Mutating an antibody Fv against the ComEA helix-hairpin-helix region

The target was the helix-hairpin-helix repeat region of competence protein ComEA from Enterobacterales.

Target sequence: MVDTKKEPPSNRISINTATAEQLAKSLNGIGMKKAEAIVSYREQYGRFTELEQLQEVSGIGSSFLERNSAKLKL

Starting Fv, numbered sequentially along each chain: VH: EVQLQQSGVELVRAGSSVKMSCKASGYTFTKYYMNWVKQRPGQGLEWIGYNRISLGKTAYNEKFKGKTTLTVDKSSSTAYMQLRSLTSEDSAVYFCARPNRPFGRIGFAYWGQGTTLTVSS VL: DIQMTQIPSSLSASLGDRVSISCRASQDLEYGVNWYQQKPDGTIKLLIYFSSKLQSGVPSRFSGSGSGTDYSLTISNLEQEDIATYFCQQFDSDTSTFGGGTKLEIK

Backbone model:
């Protein structure tokens, strides 16, 4: 599948495909409970189309996004 | 209850401009995109563009860039679409539409009732 | 722009039937398609988003499937209220396009 968006180097973690364990291992300031909340959100409401949507995940706010955005991809 | 209430029927002369409104209620206006969609009589749906209100960004379908201006007034939770240099091709129903989740752009779950524009020569 | 080809443009079916509507994209879609119902009075309702997720309040006789370039909407146990025009939509990038629509009539 050809990705129409250029992605940065592969050290970023996908909020749409990573498991809660992978998210908790890779991201600053997140434990399993917040990582599970990310997975639960996308399972309930569908895939994230914008990183900004993380602000609506329980226990996650704009400061988490600012802190981790360089490590994240869709 | 989420509602998108659009302004009333417009009958305007060719060559003029029109500005129609979409007043949002029942949700936090600034957390969502607002989209606009055109439907000519007996035809399908054409996406015009959006305001990404959270970031103050606007995007347009290339077909509509010279025709339309999309703006918002955050204090009244109202989105506006202006159409300029009107021709009979602009006669249509125009809808505003909002995605189903904050900050996301997918799945227009809420639609205004539409504004009918008739352009006379 | 991504073009969406929707087939058929119209169809006629009987109450209780199972019908399917096809939507093909001019390139692979990352976020799939959304499906909308437009009733004869002009009102528009979201049925399906992300190809297969059912919007809240939509009857389960509506379902969506597909990936890559090929997508479908299926309506099971067709009811009188399903008389409508159906549209697929992609919003893979900053630009969205709709399919041409499928007008469904009950014979």
């Amino acid at each position: 599948m050809v990705d129409t968006k250029k992605e940065p180097p592969s050290n970023r973690i996908s909020i749409n495909t990573a498991t809660a364990e992978q998210l908790a291992k890779s991201l600053n300031g997140i434990g399993m409970k917040k990582a599970e909340a990310i997975v639960s959100y996308r399972e309930q409401y569908g895939r994230f189309t914008e990183l900004e949507q993380l602000q609506e995940v329980s226990g996650i706010g704009s400061s988490f996004l600012e802190r981790n955005s360089a490590k994240l991809k869709l | 209850e989420v509602q998108l209430q659009q302004s009333g029927v417009e009958l305007v002369r060719a060559g003029s401009s029109v500005k129609m409104s979409c007043k949002a209620s029942g949700y936090t206006f600034t957390k969502y995109y607002m989209n606009w969609v055109k439907q000519r009589p007996g035809q399908g749906l054409e996406w015009i563009g959006y305001n990404r209100i959270s970031l103050g960004k606007t995007a347009y379908n290339e077909k509509f860039k010279g025709k339309t201006t999309l703006t918002v007034d955050k204090s009244s939770s109202t989105a506006y679409m202006q159409l300029r240099s009107l021709t009979s091709e602009d006669s249509a129903v125009y809808f505003c539409a909002r995605p189903n989740r904050p900050f996301g752009r997918i799945g227009f779950a809420y639609w205004g009732q539409g504004t009918t524009l008739t352009v006379s020569s | 722009d991504i073009q969406m080809t929707q087939i058929p443009s119209s169809l006629s079916a009987s109450l209780g039937d199972r019908v399917s509507i096809s939507c093909r994209a001019s390139q692979d879609l990352e976020y799939g398609v959304n499906w909308y119902q437009q009733k004869p009075d002009g009102t528009i309702k979201l049925l399906i988003y992300f190809s297969s997720k059912l919007q809240s309040g939509v009857p389960s006789r509506f379902s969506g499937s597909g990936s890559g370039t090929d997508y479908s909407l299926t309506i099971s146990n067709l009811e009188q209220e399903d008389i409508a025009t159906y549209f697929c939509q992609q919003f893979d990038s900053d630009t969205s396009t709709f399919g041409g629509g499928t007008k469904l009539e009950i014979k």

All structures and binding outcomes described here were computed, not measured.

Round 1 made heavy-chain S54D in CDR-H2, where the serine hydrogen-bonded to target E52. Predicted affinity fell below that of the starting design, which remained the running best. The aspartate could not be placed reliably, but its negative charge may have been repelled by the glutamate.

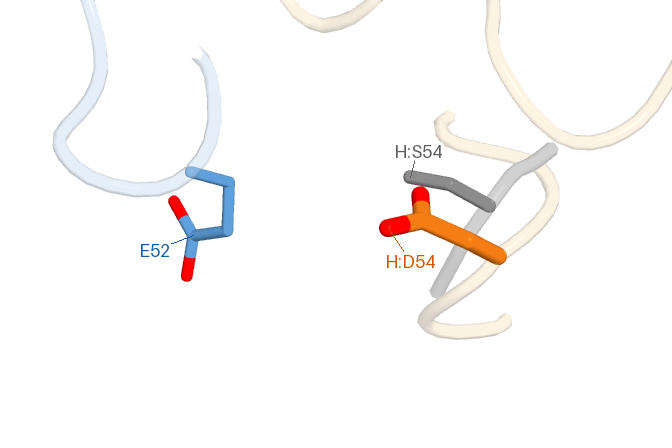
Heavy-chain S54D beside target E52, with the old side chain gray, the new one orange and the target's residues blue. These views use one predicted model apiece and draw its polar contacts as dashes; the text follows the consensus of the predictions, so the two can differ.

Round 2 made heavy-chain F103Y in CDR-H3, where the phenylalanine lay against target E52, Q53 and E56. The mutation was predicted to stabilize the complex and was carried forward. Tyrosine kept those contacts and also reached target Q55. Its hydroxyl probably suited this polar helix surface while the ring preserved the packing.

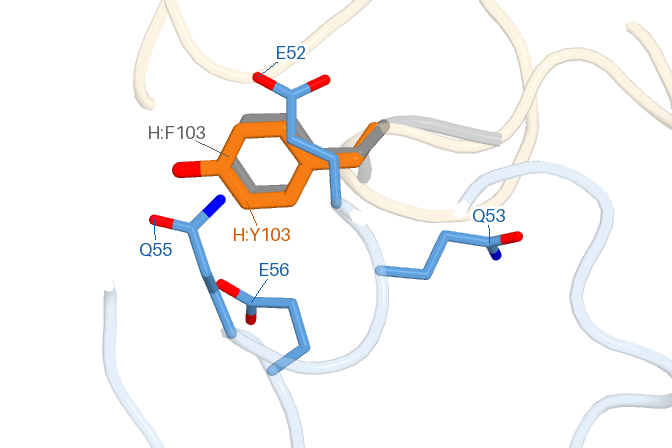
Heavy-chain F103Y with target E52, Q53, Q55 and E56.

In round 3, light-chain F50L replaced a CDR-L2 ring that rested on target G46, R47 and T49. The design came out ahead in the prediction and became the running best. Leucine touched only G46 and R47, but light-chain Y49 and K53 gained hydrogen bonds to the target backbone at Y45 and Q44, respectively. The smaller side chain may have let its neighbours settle closer.

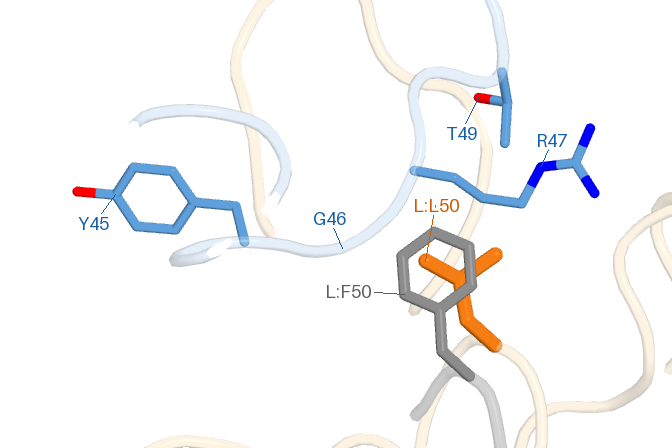
Light-chain F50L with target Y45, G46, R47 and T49.

Round 4 tried heavy-chain R52K in CDR-H2, where arginine formed salt bridges with target E50 and E52. Predicted affinity was far lower, and the mutation was dropped. Lysine bridged only to E50, while heavy-chain Y33 switched its hydrogen bond from target E50 to E52. Some contacts appeared elsewhere, but the backbone bonds gained in round 3 vanished. In this setting, lysine's compact charged tip apparently could not span both glutamates as arginine's broad one had.

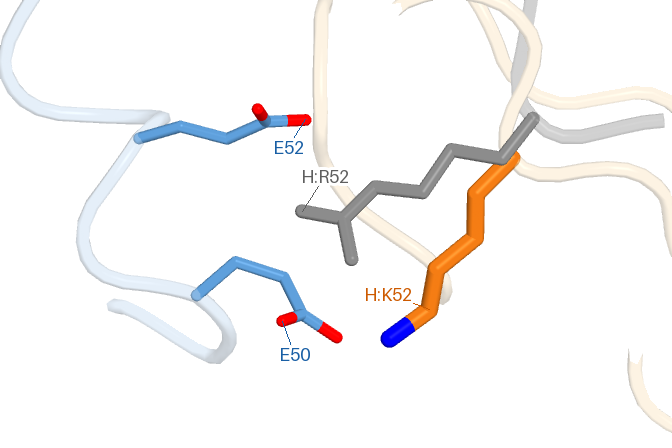
Heavy-chain R52K with target E50 and E52.

Round 5 combined heavy-chain K31Y/L55M/I106V, in CDR-H1, H2 and H3 respectively. K31 had formed a salt bridge with target E56, L55 had touched target E52, and I106 had touched target T49. The combination was inferior by the score and was set aside. Methionine and valine kept their predecessors' contacts, but the new tyrosine found no stable partner, and heavy-chain Y103 lost touch with target E56, among other losses. The missing salt bridge was a plausible cause, though no single mutation could be blamed.

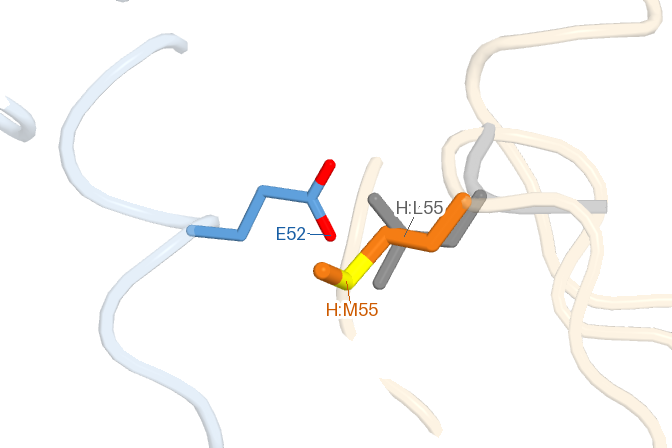
Heavy-chain L55M with target E52.

Round 6 made heavy-chain L55K, replacing the leucine that lay against target E52. Predicted affinity was essentially unchanged, so the running best kept leucine. Lysine touched the same glutamate without forming a salt bridge, which may explain why the opposite charge brought no clear gain.

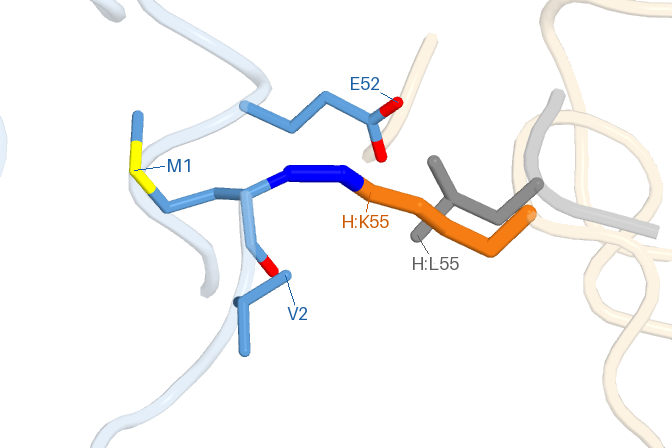
Heavy-chain L55K with target M1, V2 and E52.

In round 7, heavy-chain Y33I changed a CDR-H1 tyrosine that hydrogen-bonded to target E50. This was predicted to destabilize the complex and was not kept. Isoleucine made no lasting target contact, and light-chain Y49 and K53 lost their bonds to the target backbone. A short, nonpolar side chain presumably could not replace the tyrosine's reach or its hydroxyl.

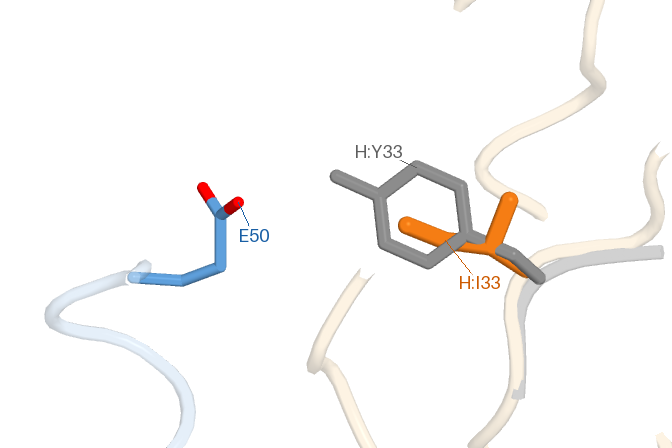
Heavy-chain Y33I with target E50.

Round 8 tried heavy-chain R101N in CDR-H3, where arginine hydrogen-bonded to target Y41 and lay against target Y45. Predicted affinity fell sharply, and arginine stayed. The modelled arrangement was too uncertain to assign new contacts. Asparagine probably lacked the length and the flat, positively charged group that suit arginine to aromatic neighbours.

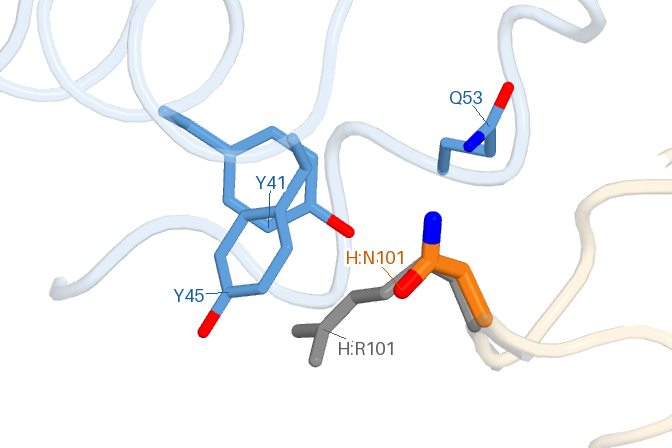
Heavy-chain R101N with target Y41, Y45 and Q53.

Round 9 made heavy-chain R52N, again replacing the arginine paired with target E50 and E52. It came out far behind in the prediction and was discarded. No dependable geometry emerged, but a short, neutral amide cannot form either salt bridge, which likely accounted for the loss.

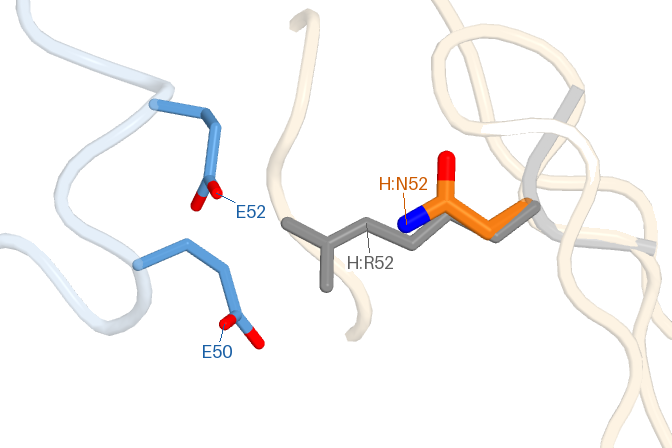
Heavy-chain R52N with target E50 and E52.

In round 10, heavy-chain Y103H exchanged the ring covering target E52, Q53, Q55 and E56. The variant was far inferior by the score, so tyrosine remained. Histidine hydrogen-bonded to E52 and still touched Q53, but reached neither Q55 nor E56. Heavy-chain R101 also lost its bond to target Y41. The broader coverage of phenylalanine or tyrosine seemed to matter more than an added hydrogen bond.

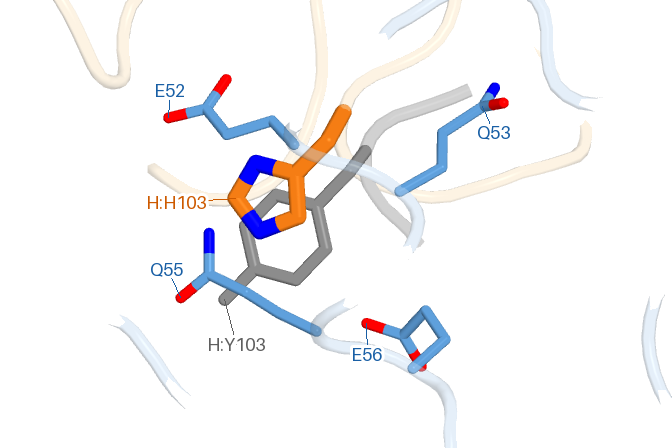
Heavy-chain Y103H with target E52, Q53, Q55 and E56.

Round 11 tried heavy-chain I106N, at the CDR-H3 isoleucine resting on target T49. Predicted affinity was lower, and the running best stood. Asparagine only grazed T49, and heavy-chain R105 lost a hydrogen bond to that residue's backbone. Since valine had preserved the packing, a branched nonpolar side chain may have fitted the threonine better.

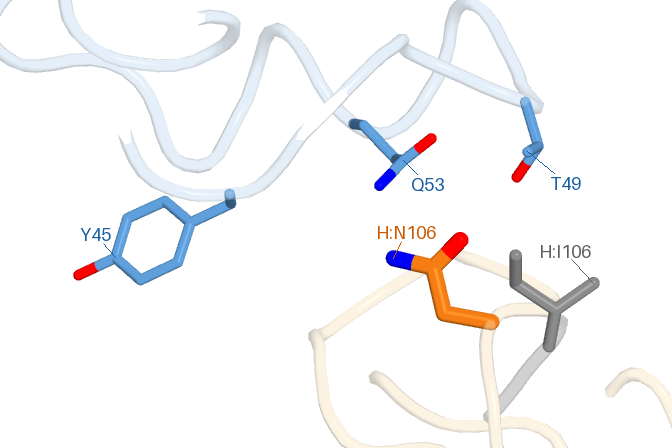
Heavy-chain I106N with target Y45, T49 and Q53.

Round 12 made light-chain Y49R, at a framework tyrosine that lay against target Y45 and hydrogen-bonded to its backbone. The mutation was predicted to destabilize the complex greatly and was rejected. Arginine made both interactions too, so the contacts did not explain the result. Partly burying a charge in place of a ring may have been costly.

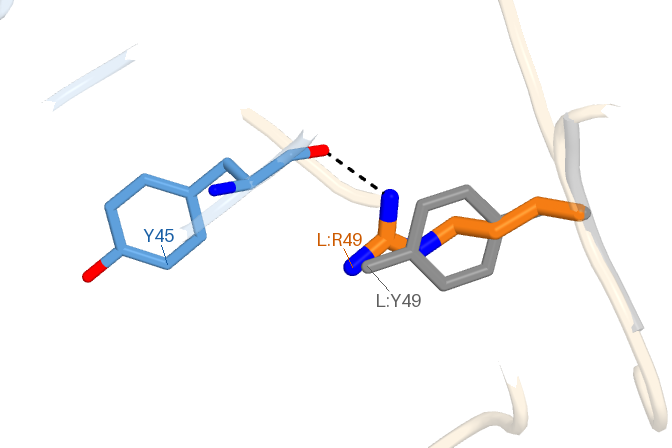
Light-chain Y49R with target Y45, with the old binder laid onto the new pose.

In round 13, heavy-chain R52W put tryptophan in place of the arginine bridging target E50 and E52. Predicted affinity fell steeply, leaving the running best unchanged. Tryptophan offered only a hydrogen bond to E52, and heavy-chain R101 traded its side-chain contacts with target Y41 and Y45 for backbone bonds. Lost charge and added bulk probably both contributed.

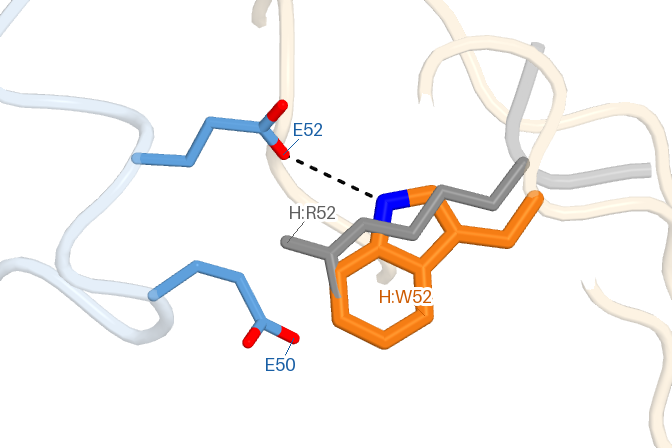
Heavy-chain R52W with target E50 and E52.

Round 14 combined heavy-chain R52K/L55K with light-chain Y31F in CDR-L1. The arginine had bridged target E50 and E52, the leucine had touched target E52, and the tyrosine had rested on target R47 and T49. Predicted affinity rose, and this became the running best. Heavy-chain K52 now bridged both glutamates, while K55 only brushed target E52. Light-chain F31 kept the tyrosine's contacts, and heavy-chain R105 lost its bond to the target T49 backbone. Alone, R52K had fallen far behind and L55K had made little difference, so context apparently mattered. Every variant at heavy-chain position 52 fitted the idea that bridging both glutamates was important, but Y31F was never tried alone and the credit could not be divided.

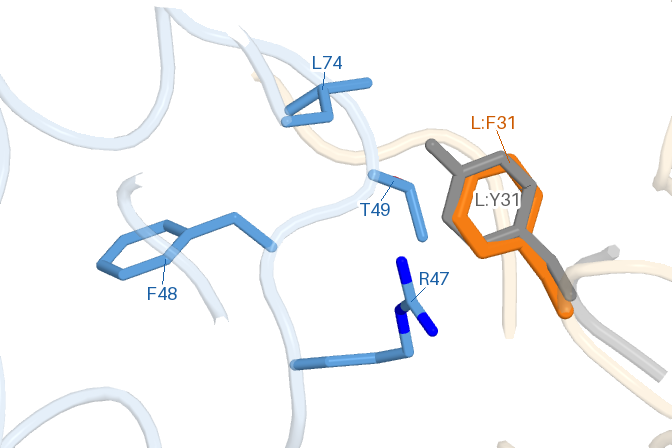
Light-chain Y31F with target R47, F48, T49 and L74.

Round 15 made light-chain L50I, at the leucine touching target G46 and R47. It came out behind in the prediction, and leucine was retained. Isoleucine touched the same residues, so the contacts offered no explanation, although branching nearer the backbone may have fitted less comfortably.

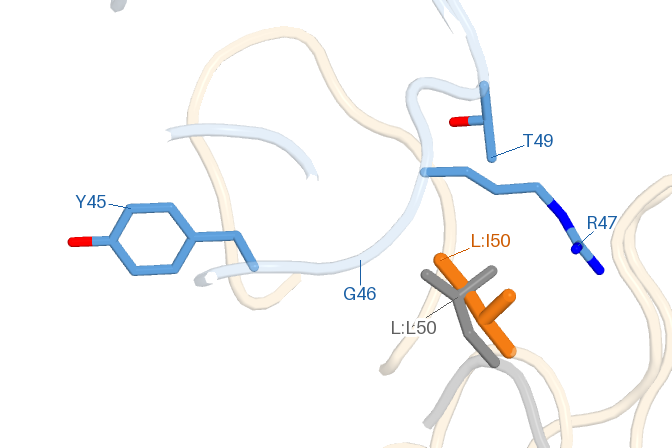
Light-chain L50I with target Y45, G46, R47 and T49.

The overall best was the round 14 design, carrying heavy-chain R52K/L55K/F103Y and light-chain Y31F/F50L. Its predicted affinity was far higher than the starting design's, and its interface was modelled with confidence.

Final sequence: VH: EVQLQQSGVELVRAGSSVKMSCKASGYTFTKYYMNWVKQRPGQGLEWIGYNKISKGKTAYNEKFKGKTTLTVDKSSSTAYMQLRSLTSEDSAVYFCARPNRPYGRIGFAYWGQGTTLTVSS VL: DIQMTQIPSSLSASLGDRVSISCRASQDLEFGVNWYQQKPDGTIKLLIYLSSKLQSGVPSRFSGSGSGTDYSLTISNLEQEDIATYFCQQFDSDTSTFGGGTKLEIK

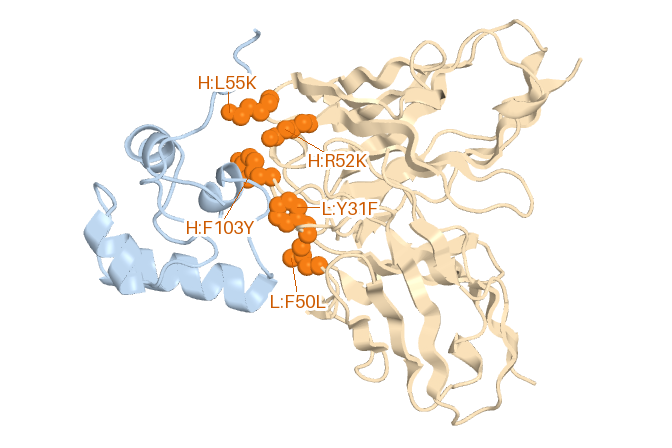
The whole final complex, with the target pale blue, the binder pale orange and the side chains that differ from the start as orange spheres.

The predictions favored a binder that met the target's acidic patch with well-placed positive charges: heavy-chain K31 at target E56, R105 at target E50, and a residue at position 52 bridging target E50 and E52. Arginine did that from the start, whereas lysine did so only alongside other mutations. Heavy-chain Y33 and S54 supplied hydrogen bonds to those same two glutamates. In CDR-H3, the preference was for arginine at 101 against target Y41 and Y45, and tyrosine at 103 across the helix from target E52 to E56.

On the light chain, the favored design had an aromatic ring at 31, E30 paired with target R47, leucine rather than phenylalanine or isoleucine at 50, and Y49 and K53 bonded to the target backbone. The predictions argued against arginine at light-chain 49. On the heavy chain, they argued against an acid at 54, a neutral residue at 52, and shorter substitutes that gave up contacts at 33, 101, 103 or 106.